# Minibinder mutations against the RimO TRAM domain

The target is the TRAM domain of ribosomal protein uS12 methylthiotransferase RimO from *Desulfotalea psychrophila*.

Target sequence: KKYVGTVQKVLVEGVSEETDLLLEGRTQYQAADVDGRVYINEGQVVAGEIVDILITDSQQYDLVGGVVS

Starting binder sequence: SAARRRARRLARMAEILIKQLSRRAQKILAELLAEILAEDDEDLDVEKFAGKRIAGFSESDRKRIVAVAKMMHKLPQINKPAARRLLRRLRRRV

A model of the two together, with the target as the first chain:
């Protein structure tokens, strides 16, 4: 809710098991307080990178966003 | 349970992709998903089944439509009520 419209640093964990159109990652805040994932729906990144993600949506425990250039 | 968690993840990922589509693409997708659910055929070739209906969309939208359709094809095998709920939510959007 508060994160929509912000840029967050996200550790990319890999492609989603169900589709290669989405990658999954986590912010450090999700590791501590929020049990959820960041779904990355725009941009090209690789697992193991920390990337800046513009958050465009949130749903319960999860965030959604795309890579910023 | 693992099956319930997988069904929730599938539905969530489908919703993310649906939200990236235009209203027109969502309408076509709702029709496609209803037909896939009605076919109840594990061996259905989803991409071929979508066929010409999606030819007028961009490559990125076609990929999203096919991905969601494949998720809907799998979902009733895991949790049929979840598949029905996803279709209902999509129909409400359009």
């Amino acid at each position: 809710k508060k994160y929509v419209g912000t840029v967050q640093k996200v550790l990319v964990e890999g492609v989603s098991e169900e589709t290669d159109l989405l990658l999954e990652g986590r912010t450090q805040y999700q590791a501590a307080d929020v049990d959820g994932r960041v779904y990355i729906n725009e941009g090209q990144v690789v697992a193991g990178e920390i990337v800046d993600i513009l958050i465009t949506d949130s749903q319960q425990y999860d965030l959604v966003g795309g890579v910023v250039s | 349970s693992a099956a319930r968690r997988r069904a929730r993840r599938l539905a969530r990922m489908a919703e993310i992709l649906i939200k990236q589509l235009s209203r027109r693409a969502q309408k076509i997708l709702a029709e496609l998903l209803a037909e896939i659910l009605a076919e109840d055929d594990e061996d259905l070739d989803v991409e071929k089944f979508a066929g010409k209906r999606i030819a007028g969309f961009s490559e990125s939208d076609r990929k999203r439509i096919v991905a969601v359709a494949k998720m809907m094809h799998k979902l009733p095998q895991i949790n049929k009520p979840a598949a029905r709920r996803l279709l209902r939510r999509l129909r409400r959007r359009v």

All structures and binding effects described here are computed, not measured.

## Step 1: L10M+L17A

Versus the starting design, which is the initial reference, L10M+L17A is predicted to bind far worse. In the reference's helix 1, L10 lies against target E18, and L17 against target L21 and L22. The variant cannot be placed reliably. Alanine may be too small to cover the leucine pair, although the mutations are not tested separately.

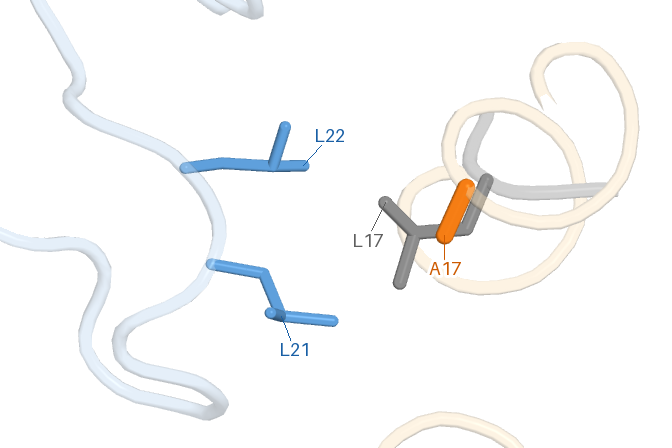
L17A beside target L21 and L22, with the old side chain gray, the new one orange and target residues blue. Dashes in these pictures mark polar contacts in a single prediction; only those that persist from model to model count as bonds in the text.

## Step 2: L10I+M13Q

The L10I+M13Q variant's affinity is estimated to be higher than the reference's. I10 still rests on target E18. Q13 keeps methionine's contacts with target E18, L22 and Y39 and adds a hydrogen bond to target S16, so its amide plausibly suits this partly polar site. Binder M71 also reaches target E18. The variant becomes the reference.

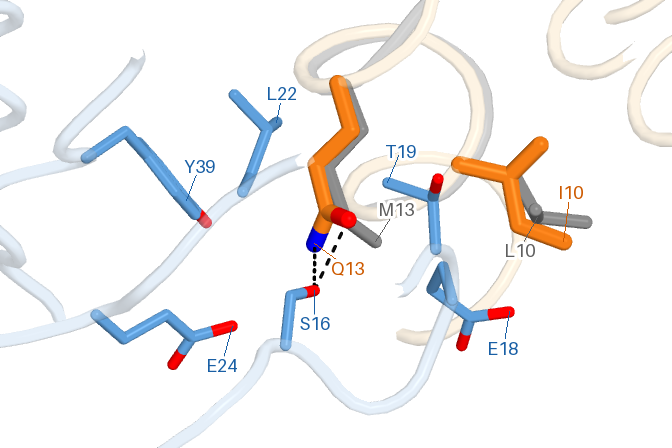
M13Q and L10I with target S16, E18, L22 and Y39.

## Step 3: R6E+I16Y+Q20M

According to the prediction, R6E+I16Y+Q20M makes the binder much worse at holding the target. No dependable binding mode emerges. Originally, R6 forms a salt bridge with target E18, I16 sits against target L22, Y39 and V64, and Q20 hydrogen-bonds to the target's N41 backbone. Charge repulsion at position 6 and crowding at 16 are both possible causes.

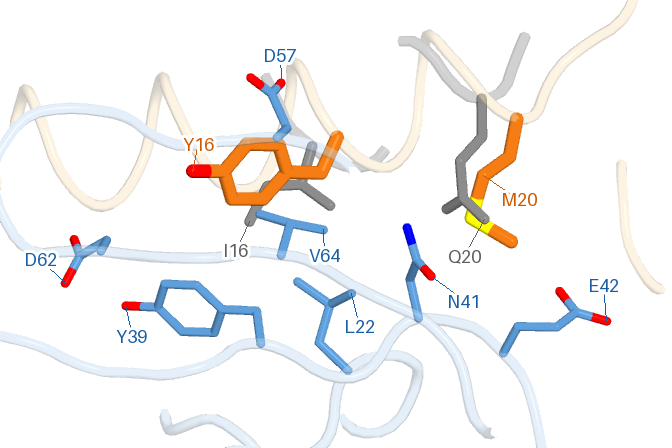
I16Y and Q20M with target L22, Y39, N41 and V64.

## Step 4: Q20Y+M71H

Built from the reference, Q20Y+M71H is predicted to be by far the weaker binder. Its position on the target is uncertain. The mutations replace the amide bonded to target N41 and the flexible helix 4 methionine lying over target E18 and T19. Either rigid ring might fit poorly.

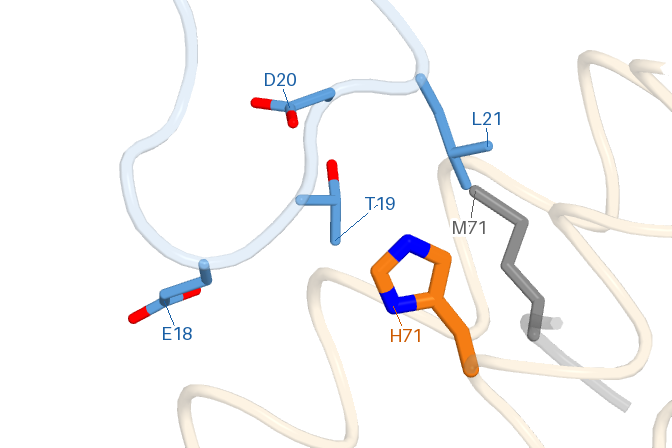
M71H with target E18, T19, D20 and L21.

## Step 5: I10L+K63R

With I10L+K63R in the binder, predicted affinity holds about level. Leucine meets target E18 as isoleucine does. On helix 4, R63 makes fuller contact with target L21 than lysine does, while binder R9 loses a salt bridge to target E18. The reference is retained. Leucine's apparent adequacy suggests that Q13 supplies much of the gain in step 2.

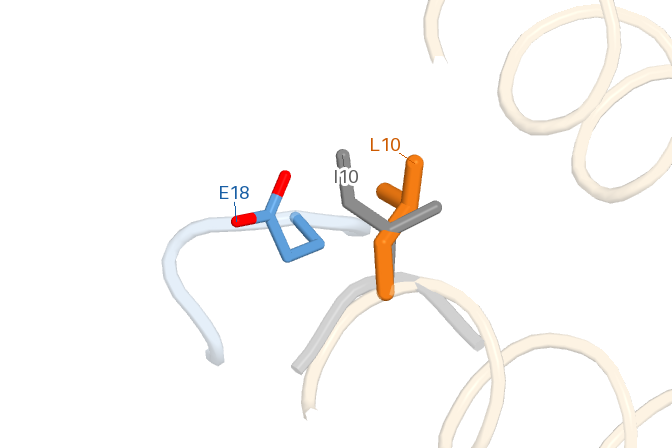
I10L beside target E18.

## Step 6: R6K+Q13W

Versus the reference, R6K+Q13W is expected to bind far worse. The model finds no convincing placement. Lysine preserves the positive charge facing target E18, whereas tryptophan puts a large ring where Q13 fits among target E18, L22 and Y39 and bonds to target S16. That more drastic mutation is the likelier cause.

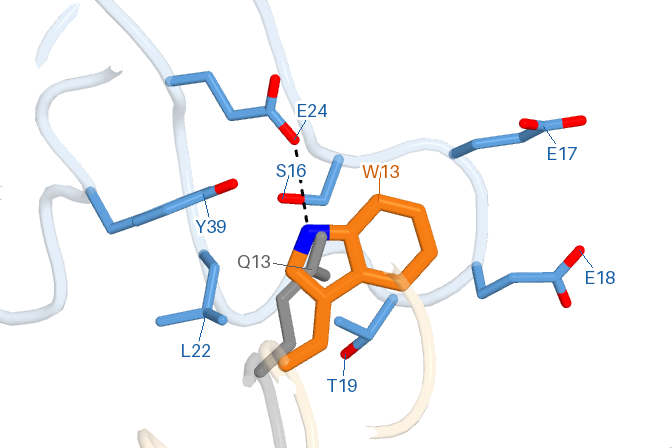
Q13W with target S16, E18, L22 and Y39.

## Step 7: I16F+A67R

The affinity of I16F+A67R is estimated to be far below the reference's. The variant's contacts cannot be assigned reliably. Phenylalanine may overfill the space I16 occupies against target L22, Y39 and V64, echoing the tyrosine in step 3. However, arginine also adds bulk on helix 4, where A67 only grazes target T19 and L21.

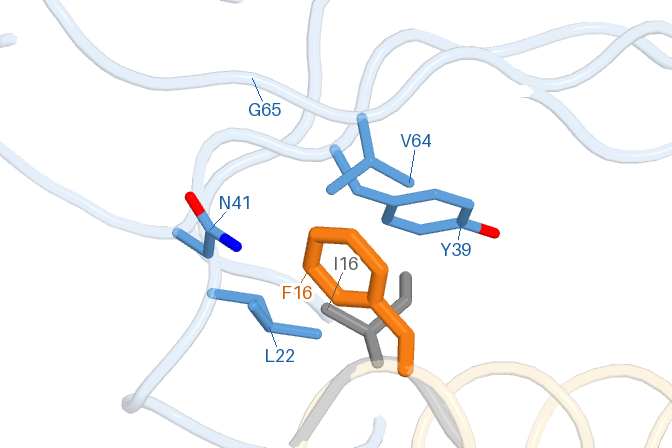
I16F, superimposed on the reference pose, with target L22, Y39, N41 and V64.

## Step 8: I10Q+K19R

According to the prediction, I10Q+K19R leaves the binder worse at holding the target. Q10 keeps the contact with target E18 and adds a hydrogen bond to it, and R19 preserves lysine's salt bridge to target D57. Binder A67 settles against target L21, but binder K74 loses its bridge to target E18. The new hydrogen bond may not repay the cost of shielding a polar group from water.

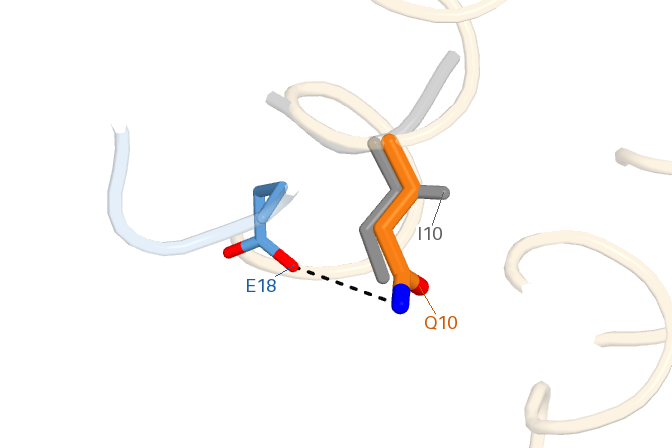
I10Q beside target E18.

## Step 9: R6K+Q13H+L17F

The R6K+Q13H+L17F variant is modelled as much the weaker binder. It adopts no trustworthy pose. Besides shortening the partner of target E18, it puts rings in place of both Q13, which bonds to target S16, and L17, which covers target L21 and L22. Either could disturb the seating of helix 1.

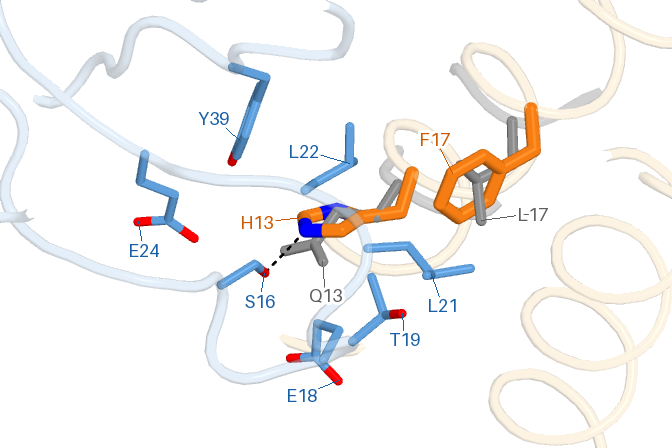
Q13H and L17F with target S16, E18, L21, L22 and Y39.

## Step 10: R64H+M71E

When R64H+M71E is introduced, computed affinity falls sharply. The binding geometry is unresolved. In the reference, R64 only brushes target L21, while M71 lies over target E18 and T19. A glutamate so near target E18 would probably be repelled, though histidine may contribute too.

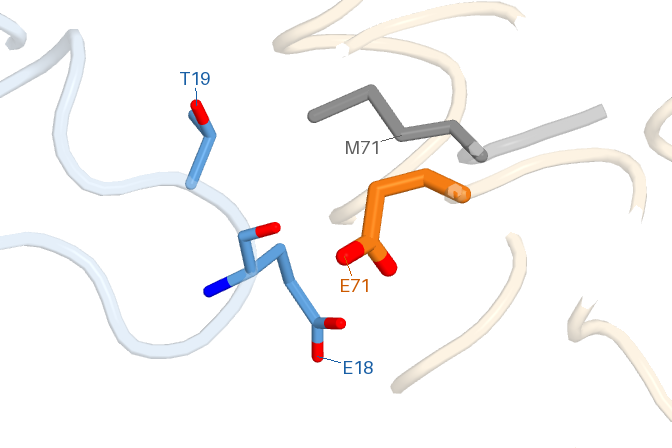
M71E, superimposed on the reference pose, with target E18 and T19.

## Step 11: R6F+R9Q

Versus the reference, R6F+R9Q is predicted to bind far worse. No credible complex is obtained. In the reference, R6 pairs with target E18, and R9 with target E17 and E18. Neither replacement offers these acidic loop residues a positive charge.

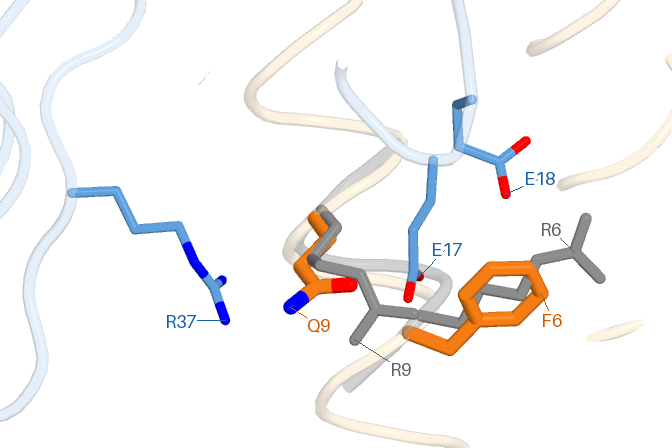
R9Q and R6F with target E17, E18 and R37.

## Step 12: R6G+R9A

The R6G+R9A variant's affinity is estimated to be lower than the reference's. The same salt bridges to target E17 and E18 disappear, and neither small residue keeps a lasting contact. The penalty is milder than in step 11, suggesting that charge loss matters but does not fully account for that result.

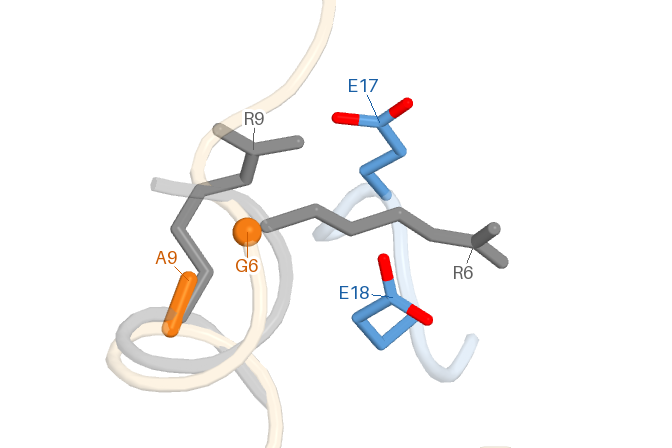
R9A and R6G with target E17 and E18.

## Step 13: R6K+I10V

According to the prediction, R6K+I10V makes the binder no better or worse at holding the target. V10 still contacts target E18, but K6 only skims it, and the salt bridges from positions 6 and 74 are lost. Binder R9 trades target E17 for E24, approaching the like-charged target R37, and binder A67 meets target L21. The reference stays. Tolerance of R6K here points to the other mutations in steps 6 and 9.

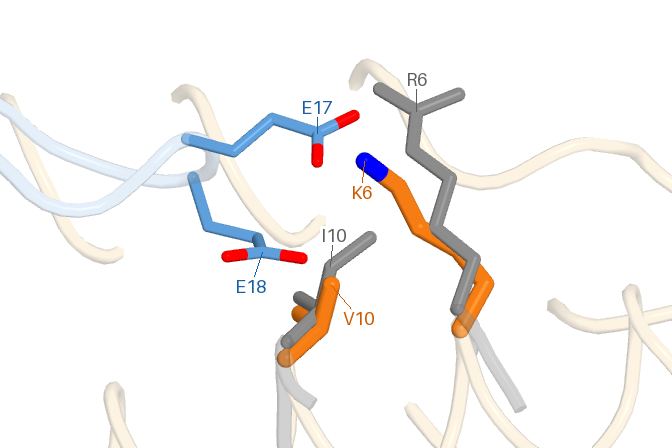
R6K and I10V with target E17 and E18.

## Step 14: I10V+L17F

Derived from the reference, I10V+L17F is expected to be a far weaker binder. V10 remains against target E18. F17 touches target T19 as well as L21 and L22, while binder K74 loses its bridge to target E18. Both V10 and that loss are tolerated in step 13, so the ring is the likely problem, perhaps fitting poorly despite its wider contact.

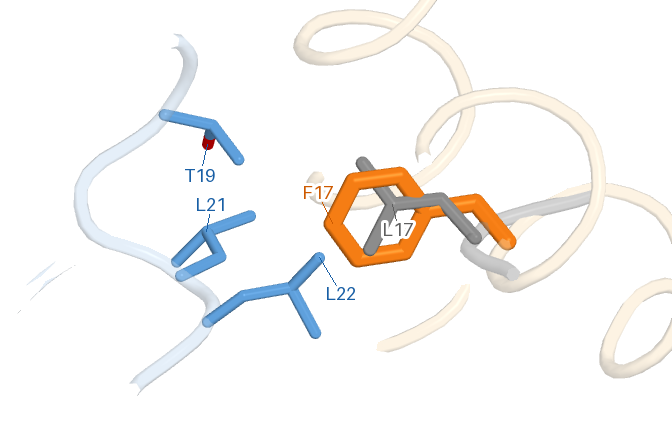
L17F with target T19, L21 and L22.

## Step 15: Q13R+R64Q

With Q13R+R64Q in place, predicted affinity falls. R13 keeps glutamine's contacts and adds salt bridges to target E18 and E24, but approaches target R37. Q64 lies more fully against target L21. Binder R6 and R9 lose their bridges to the E17/E18 loop, while binder R9 and R12 gain ones to target D35 and D57, respectively. Repulsion and competition among arginines may outweigh the new pairings.

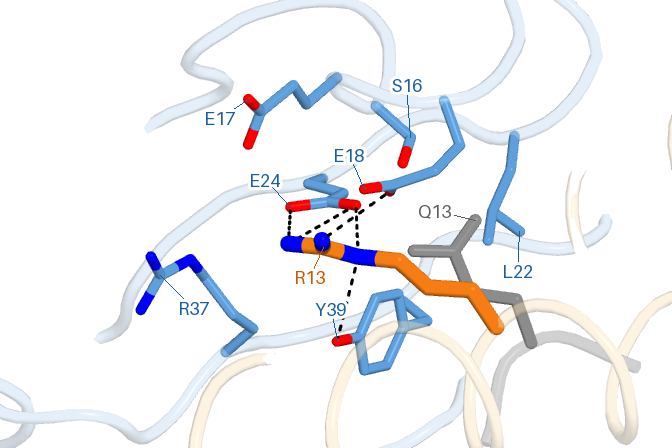
Q13R with target S16, E18, E24 and R37.

## Step 16: R12F+L17I

Versus the reference, R12F+L17I is predicted to bind better. On helix 1, R12 hydrogen-bonds to target Q60 and pairs with target D62. F12 instead spreads across target Y39, S58, Q59, D62, L63 and V64, and burying this strand surface plausibly outweighs the lost polar bonds. I17 keeps leucine's contacts with target L21 and L22. Binder R9 switches from target E17 and E18 to D35. This variant becomes the reference.

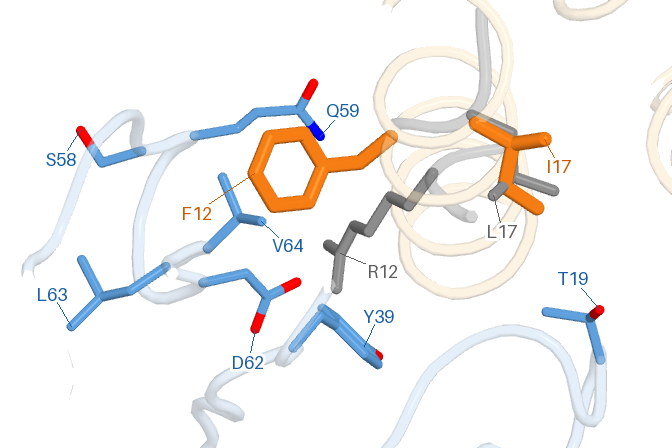
R12F and L17I with target Y39, S58, Q59, D62, L63 and V64.

## Step 17: I17L+Q20M+D43G

The affinity of I17L+Q20M+D43G is estimated to exceed the reference's. The restored L17 covers target L21 and L22 as before. M20 gives up the backbone hydrogen bond to target N41, and loop position 43 has no persistent target contact as either residue. Binder K63 gains contact with target L21, while binder R8 loses a hydrogen bond to target Q59. These contacts do not explain the improvement. All three mutations carry forward into the new reference.

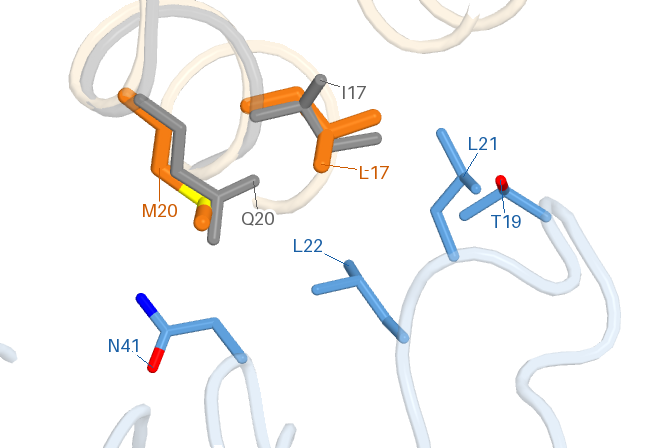
I17L and Q20M with target T19, L21, L22 and N41.

## Step 18: F12R+Q13I+E39S

According to the prediction, F12R+Q13I+E39S makes the binder far worse at holding the target. R12 merely grazes target Q59, abandoning the ring's broad footprint. I13 retains glutamine's packing but cannot make its hydrogen bonds, now to target S16 and Y39. Binder position 39, on helix 2, stays out of contact. Polar links from binder R5 and R9 to target D35, and from binder R8 to target Q60, also vanish. The losses at 12 and 13 probably compound.

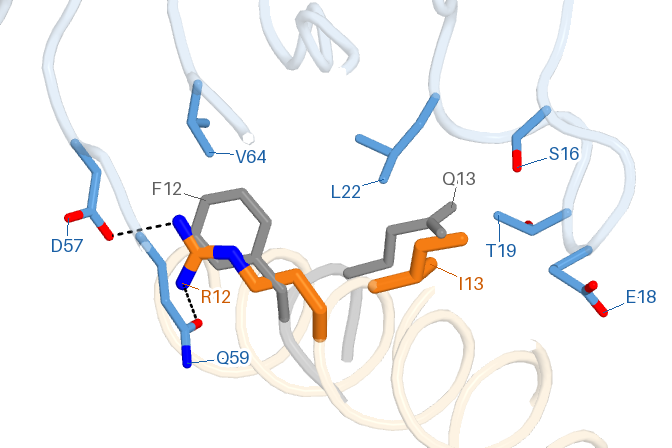
F12R and Q13I with target S16, E18, L22, Q59 and V64.

## Step 19: F12L+K74L

Built from the reference, F12L+K74L is predicted to be the weaker binder. L12 reaches target Y39, Q59 and V64 but no longer S58, D62 or L63. On helix 4, L74 cannot replace lysine's salt bridge to target E18. Binder Q13 also loses its hydrogen bond to target Y39. Reduced coverage and lost charge may both contribute, and the reference is unchanged.

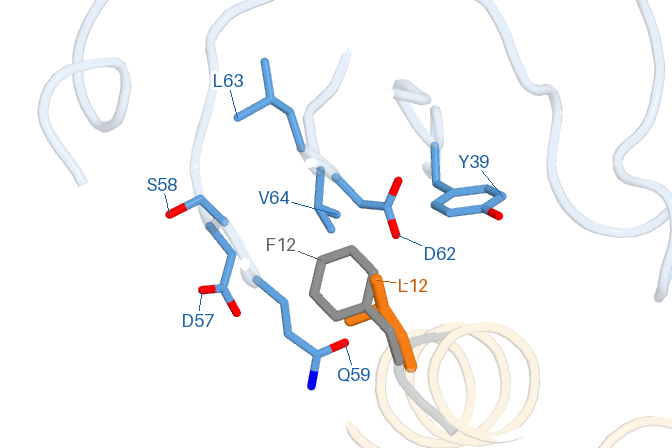
F12L with target Y39, S58, Q59, D62, L63 and V64.

## Final design and target preferences

The best design is the step 17 variant, which differs from the start by L10I+R12F+M13Q+Q20M+D43G. It is predicted to bind far better than the start, with a confidently modelled interface.

Final binder sequence: SAARRRARRIAFQAEILIKMLSRRAQKILAELLAEILAEDDEGLDVEKFAGKRIAGFSESDRKRIVAVAKMMHKLPQINKPAARRLLRRLRRRV

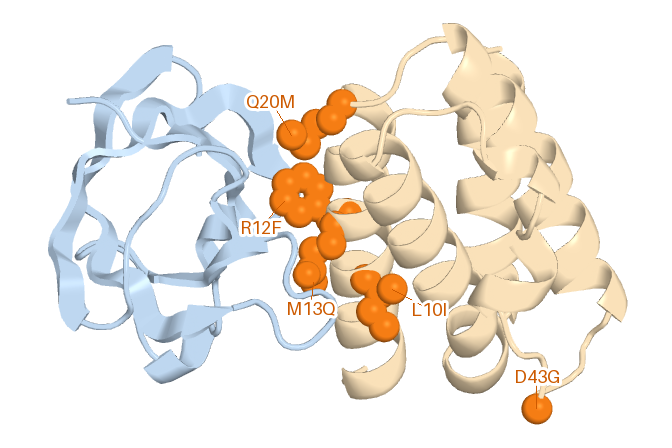
The final complex, with the target pale blue, the binder pale orange and side chains that differ from the start as orange spheres.

The predictions favor an interface carried by binder helix 1. Position 12 suits phenylalanine, spanning target Y39, S58, Q59 and D62 to V64. Position 13 suits glutamine, which combines packing with hydrogen bonds to target S16 and Y39. Aliphatic side chains are favored at 10 (isoleucine, leucine or valine against target E18), 16 (isoleucine against target L22, Y39 and V64) and 17 (leucine or isoleucine against target L21 and L22). Helix 4 adds M71 over target E18 and T19, and K63 against target L21.

Around this core, the models favor positive charges: binder R6 and K74 for target E18, R5 and R9 for target D35, R9 also for target D62, and K19 for target D57.

They argue against rings at binder positions 13, 16 and 17, alanine at 17, acidic residues near target E18, and removing both charges at 6 and 9. Because every step combines mutations, these individual preferences remain inferences.